# Side-chain swaps in an antibody Fv against a thioesterase family protein

The target is a thioesterase family protein from Synergistota, possibly a single domain of it: MYHEIAISLRVRYSETDQMGIVYYANYLTWFEIGRTEYCRALGIPYTKWEEEGVLLPVVEASCRYLSPARYDDNLTVTTWVEEIKVSSMRFGYRIEREEDKKTLAEGTTRHAFVDKEGKLLRRKHPFYLWIQKLIEEK

The starting Fv, with its heavy chain (HC) and light chain (LC) each numbered sequentially: VH: QITLKESGPTLVKPTQTLTLTCTFSGFTLNAMPIGVSWIRQPPGKALEWLASIFSSDIKNYNPSLKSRLTVTKDTSKNQVVLTMTNMDPVDTATYYCARQDKFYLDYWGQGTLVTVSS VL: DIQMTQSPSSLSTSVGDRVTITCRASQDIYFVLAWYQQKPGKAPKLLIYDRSKLQSGVASRFSGSGSGTDFTFTISSLQPEDVATYFCQQAAQGVITFGQGTKLEIK

The predicted pose of the binder on its target:
Amino acid sequence: MYHEIAISLRVRYSETDQMGIVYYANYLTWFEIGRTEYCRALGIPYTKWEEEGVLLPVVEASCRYLSPARYDDNLTVTTWVEEIKVSSMRFGYRIEREEDKKTLAEGTTRHAFVDKEGKLLRRKHPFYLWIQKLIEEK
Amino acid sequence: QITLKESGPTLVKPTQTLTLTCTFSGFTLNAMPIGVSWIRQPPGKALEWLASIFSSDIKNYNPSLKSRLTVTKDTSKNQVVLTMTNMDPVDTATYYCARQDKFYLDYWGQGTLVTVSS
Amino acid sequence: DIQMTQSPSSLSTSVGDRVTITCRASQDIYFVLAWYQQKPGKAPKLLIYDRSKLQSGVASRFSGSGSGTDFTFTISSLQPEDVATYFCQQAAQGVITFGQGTKLEIK
């Protein structure tokens, strides 16, 4: 069982086309909000990672679009860590409309751990260790 | 106001098992990253960490003492219990419990001196 | 196991002097370093965490710096109430280790 963090957001007009349907790429922005708030809720916000020289470029993203989000929908974005390794981690996401509890999208992002020069980190760092302890069920 | 207090025997004979209870108030063990840790200090010597237990029930032990230590919690009573087996006179120390917030020990109990002698 | 070597082991100086204590880790501990103050007969008190951040309620004359393996604790102007033993602490690998302590006294 994953440790999940959920946040709420409302679909903005700027995220939609003329028919009020959300443009597919905005789901990835919602994933980004989700993982940012995940780290913040765990007391290790992204800004702390960057300050300490650990960068998290996305190396893979997937999104499965199950039902369209529309202008002014209230959404729940649920984020968890599916896997953490020494040099990478993968987040999972679920996006649900609050009104009808319908799952609108699911997805993942994989991130490499790199330094400020873009070189892969090959040793355990405190963020890896802390997340590993938080997602392990003991 | 966050407080922690150690309780248990102050005199233990060699080979006996020490059981100490930390009773705390002003916080609960209901969410990460909060835990409770046990630390000891022999008279006039450095601090030595013994064990930590987190709200998720993750436990960490000092590797050199791991075979002798058990830490448990009772979240309904706001208590954490340390058990240390096979006590020896070198284990004479002041024993502290402290709140652990991620990596650091931000609130400490007053400590209890445990003397190990025949 | 990460070892923490603290220097000096003792220090005697005058009120108003700048005090510097160092702590060296046997391997990279990133930012995961704290400094504690312990007065005789009392529990330690957290002063500095994440190598340089002041704990709430701690006087601004205390500061910390460093990175990687080398860390420094500074009292900018020593006060009489600062007489204590000071300890550094790391937890970068899930195991907590303390330095051996620095006893600070006033001449």

Every structure and every effect on binding described here is computed, and none is measured.

1. The first candidate carries LC K53F, in CDR-L2. The starting design, our initial reference, has no reliable placement on the target, so LC Lys53 has no contacts to assign. Here's what the swap does: it lowers predicted affinity. The placement stays uncertain, leaving no contacts to explain why, and the lysine stays.

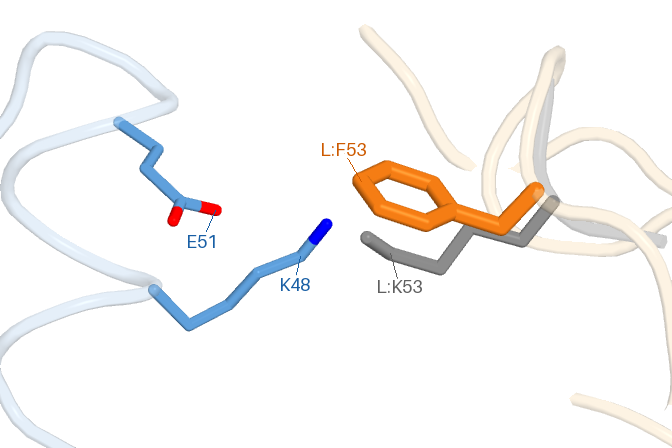
LC K53F, with the old side chain in gray, the new one in orange, and target Lys48 and Glu51 in blue. The close-ups each come from a single predicted structure, whose polar contacts are dashed; the text follows the consensus of the predictions, so the two can differ.

2. Next comes HC P33A, at a CDR-H1 proline whose partners are likewise unknown. The predicted outcome for binding is a decline. Alanine may loosen a loop that proline restrains, but without a dependable pose that is conjecture. The reference is unchanged.

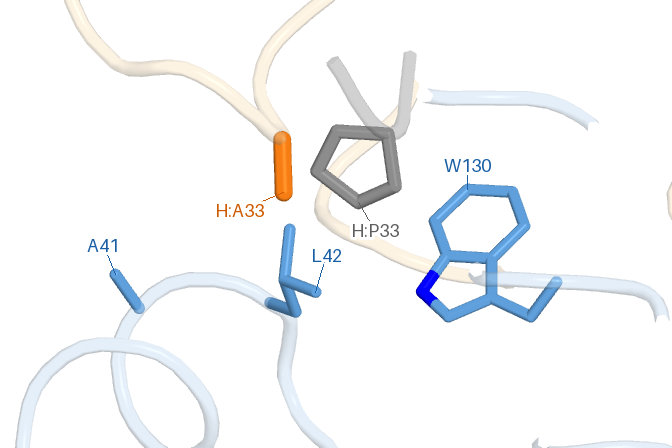
HC P33A beside target Ala41, Leu42 and Trp130.

3. HC Ser56, in CDR-H2, also has no assignable contacts. If we introduce S56R, we see tighter predicted binding. The Fv now settles into a defined pose, with HC Arg56 against target His3. The longer side chain plausibly reaches a surface that serine cannot. This candidate becomes the reference.

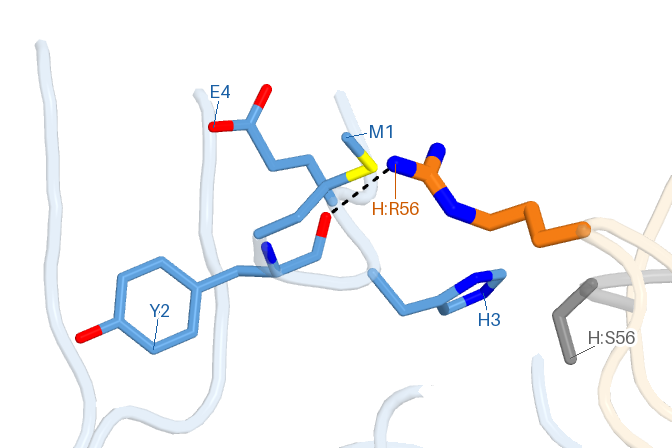
HC S56R with the two designs overlaid, near target Met1, Tyr2, His3 and Glu4.

4. HC P33A is tried on the new reference, where the proline rests on target Leu42. In predicted binding, the candidate underperforms the reference. The pose becomes uncertain again, which suggests that this version of the Fv relies on the ring's contact or its stiffness. The swap is dropped.

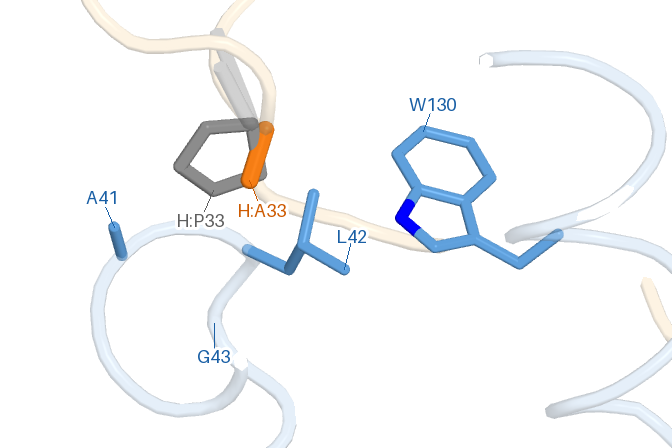
HC P33A among target Ala41, Leu42, Gly43 and Trp130.

5. This candidate combines HC I58F/LC Y30N. HC Ile58, in CDR-H2, touches target Leu134, while LC Tyr30, in CDR-L1, lies against target His125 and Pro126 and hydrogen-bonds to the backbone of target Lys124. The outcome for modelled engagement of the target is a loss. No trustworthy pose remains. Extra bulk in the heavy chain or the missing ring in the light chain could be responsible, and neither swap is kept.

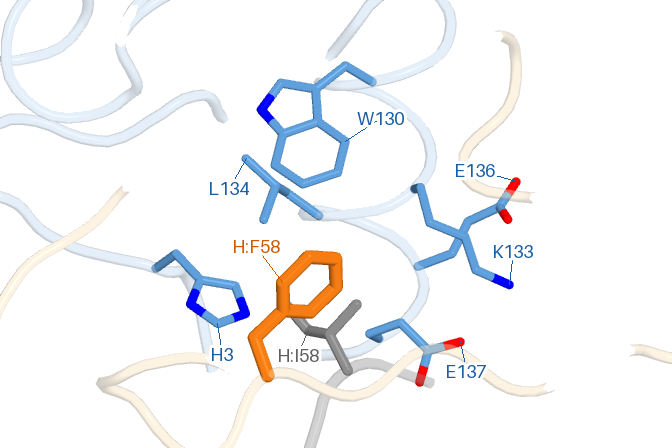
HC I58F with target His3, Trp130, Lys133, Leu134, Glu136 and Glu137.

6. HC R56N replaces the arginine that leans on target His3. This swap lowers predicted affinity. Asparagine, like the original serine, leaves the Fv without a clear placement, so a short polar group seems a poor substitute for arginine's reach or charge. The reference keeps HC Arg56.

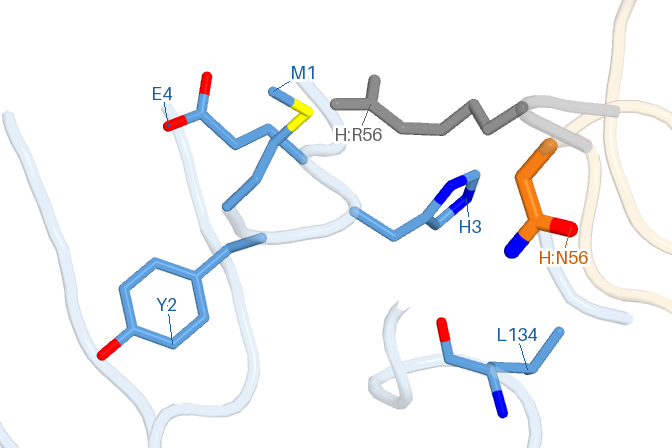
HC R56N with the two designs overlaid, near target Met1, Tyr2, His3, Glu4 and Leu134.

7. A single change, HC I58Y, is made at the isoleucine that meets target Leu134. The predicted outcome is a steep decline in binding. The pose is no longer dependable, perhaps because a rigid aromatic ring fits poorly where a compact aliphatic group sat. Isoleucine stays.

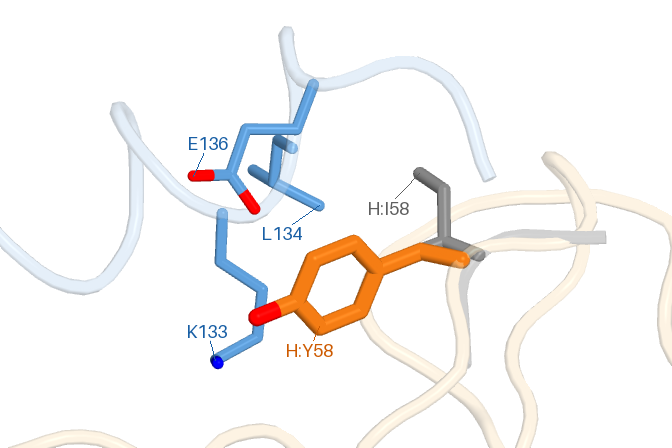
HC I58Y with the two designs overlaid, beside target Lys133, Leu134 and Glu136.

8. HC Lys102, in CDR-H3, sits against target Gly43 and Trp130. If we introduce K102V, we see much tighter predicted binding. Valine touches the same residues, so the likely benefit is a compact nonpolar group in a spot where lysine's charge had no partner. The gain comes even though HC Phe103 loses contact with target Trp130 and LC Tyr30 loses its hydrogen bond to target Lys124. This is the new reference.

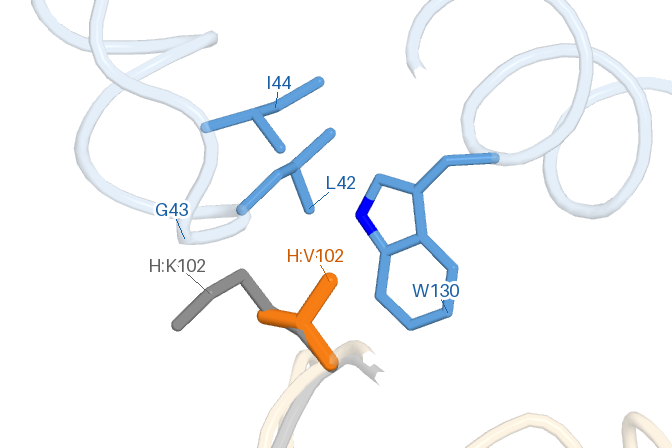
HC K102V among target Leu42, Gly43, Ile44 and Trp130.

9. HC M32V shortens a CDR-H1 methionine that contacts target Leu42, Trp130 and Leu134. The candidate roughly matches the reference in predicted binding. Valine keeps both leucines and trades target Trp130 for His3, while HC Pro33 also leaves that tryptophan. Either hydrophobic side chain appears to serve here, and the reference retains methionine.

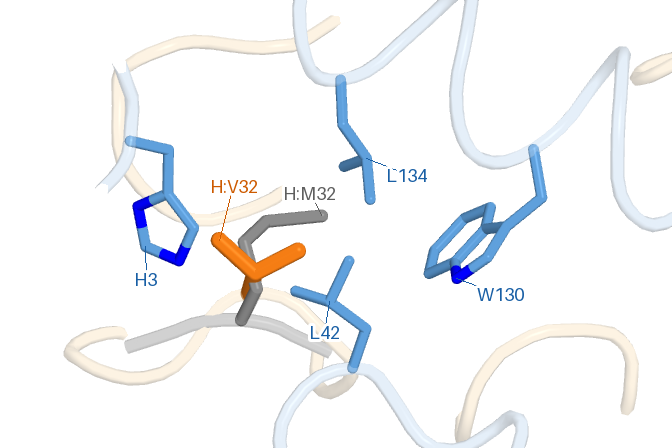
HC M32V with target His3, Leu42, Trp130 and Leu134.

10. HC P33A/N60S alters two loops. The proline touches target Leu42, Gly43 and Trp130, and HC Asn60, in CDR-H2, hydrogen-bonds to target Lys133. The outcome for modelled engagement is a large improvement. HC Ser60 keeps that hydrogen bond, while HC Ala33 only grazes the target. Nearby, HC Met32 gives up target Trp130 for His3 and Ala41, and HC Arg56 gains a hydrogen bond to the backbone of target Leu134. HC Ile58 leaves that leucine, and LC Phe31 leaves target Pro126. The smaller residues may let the loops reseat. P33A alone fared worse on earlier references and N60S is untested alone, so neither can take the credit. Both enter the reference.

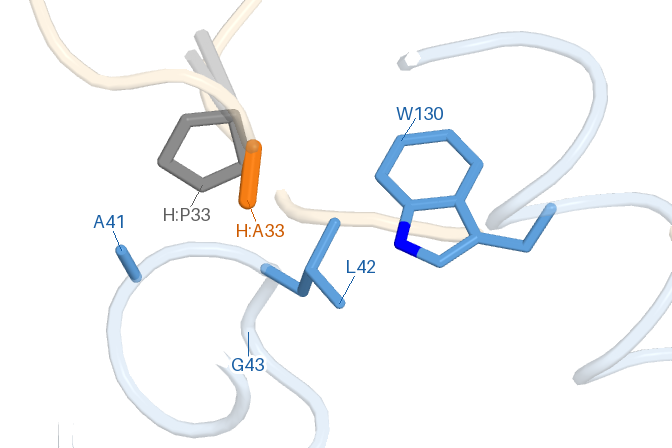
HC P33A next to target Ala41, Leu42, Gly43 and Trp130.

11. LC F31E puts an acid in place of a CDR-L1 ring that rests on target Lys48, Glu52 and Phe127. The swap lowers predicted affinity. The glutamate forms a salt bridge with target Arg123, and the pose shifts: HC Met32 gains backbone hydrogen bonds to target Ala41 and Leu42, while HC Arg56 loses its packing on target His3 and its bond to Leu134. The new polar contacts apparently do not repay what is lost. Phenylalanine stays.

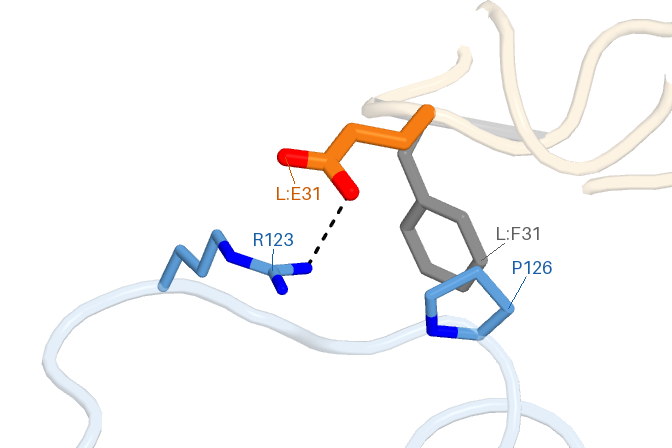
LC F31E with the two designs overlaid, near target Arg123 and Pro126.

12. HC I58W enlarges the isoleucine, which now lies against target Lys133 and Lys138. The predicted outcome for binding is a decline. Tryptophan keeps only the first of these lysines. HC Arg56 gains a salt bridge with target Glu137, but its hydrogen bond to target Leu134 disappears, as does the one from HC Ser60 to target Lys133. The large ring probably displaces its neighbours, and the reference stands.

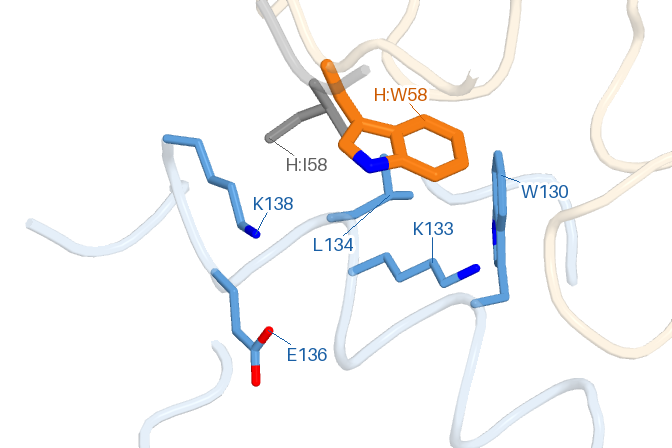
HC I58W among target Trp130, Lys133, Leu134, Glu136 and Lys138.

13. HC I58V trims the same isoleucine beside target Lys133 and Lys138. With this swap, we see roughly steady predicted binding. Valine touches target Lys133 and Leu134, and HC Met32 picks up target Ile5, though HC Arg56 loses its bond to the target backbone. A small branched side chain seems sufficient here. The reference keeps isoleucine.

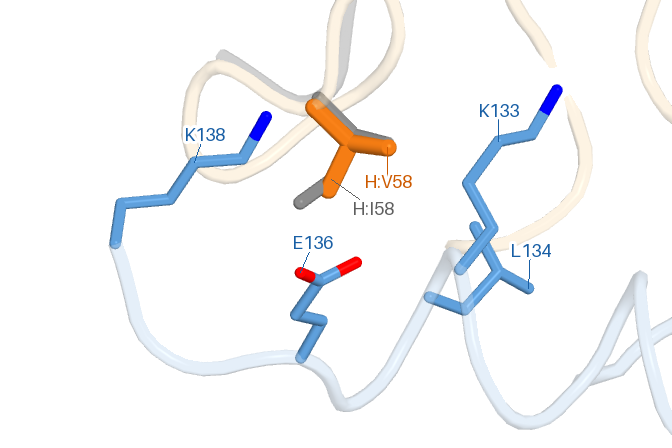
HC I58V beside target Lys133, Leu134, Glu136 and Lys138.

14. HC F54V/LC Y30Q replaces a ring in each chain. HC Phe54, in CDR-H2, presses on target Trp130 and Lys133, and LC Tyr30 on target His125 and Pro126. The outcome for modelled engagement is a large loss. HC Val54 finds no lasting contact, and LC Gln30 reaches only the proline. HC Met32 and Arg56 also lose their hold on target Leu134. Reduced aromatic packing is a likely cause, though the two swaps cannot be judged separately. Neither is kept.

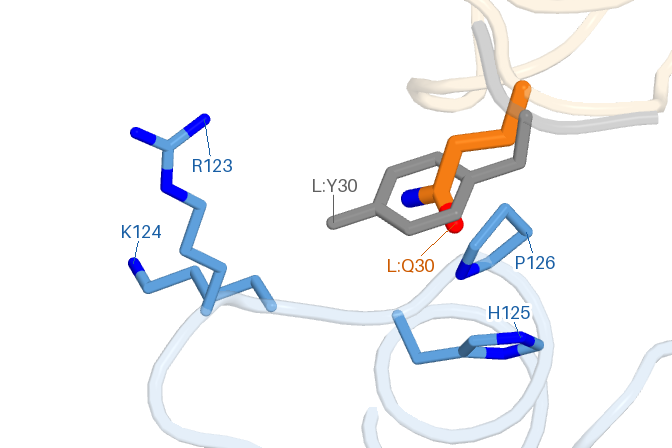
LC Y30Q with target Arg123, Lys124, His125 and Pro126.

The best design overall is candidate 10, which carries HC P33A/S56R/N60S/K102V and an unchanged light chain. Its interface is modelled with confidence, and it is predicted to bind far better than the start.

Its sequence: VH: QITLKESGPTLVKPTQTLTLTCTFSGFTLNAMAIGVSWIRQPPGKALEWLASIFSRDIKSYNPSLKSRLTVTKDTSKNQVVLTMTNMDPVDTATYYCARQDVFYLDYWGQGTLVTVSS VL: DIQMTQSPSSLSTSVGDRVTITCRASQDIYFVLAWYQQKPGKAPKLLIYDRSKLQSGVASRFSGSGSGTDFTFTISSLQPEDVATYFCQQAAQGVITFGQGTKLEIK

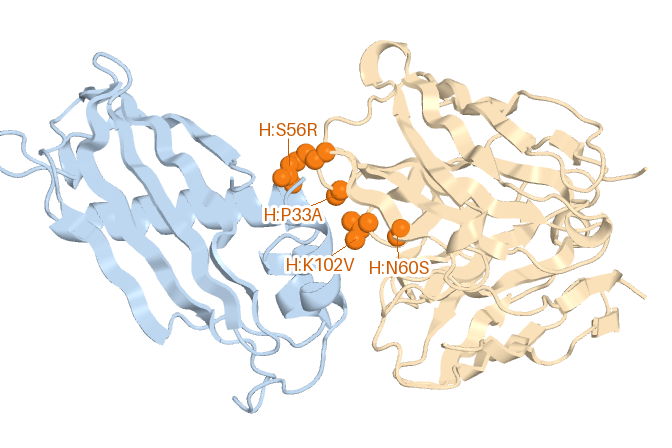
The final complex, with the target in pale blue, the binder in pale orange, and side chains that differ from the start as orange spheres.

So what does this target want? The predictions favor nonpolar cover around target Leu42, Gly43, Trp130 and Leu134. That means valine rather than lysine at HC 102 and methionine or valine at HC 32, with the rings of HC Phe54 and Phe103 against the tryptophan. Alongside, they favor a long arginine at HC 56 to reach target His3 and the Leu134 backbone, and a compact branched residue at HC 58. HC Ala33 and Ser60 are supported as a pair, with the serine hydrogen-bonding to target Lys133.

In the best model, LC Tyr30 lays its ring on target His125 and Pro126, and LC Phe31 on target Lys48, Glu52 and Phe127. LC Asp50, Arg51 and Lys53 form salt bridges with target Lys48, Glu52 and Glu51, respectively, though no candidate tests them in a well-defined pose.

The predictions argue against aromatic bulk at HC 58, short polar residues at HC 56, glutamate at LC 31, phenylalanine at LC 53, and removing the rings at HC 54 and LC 30 together.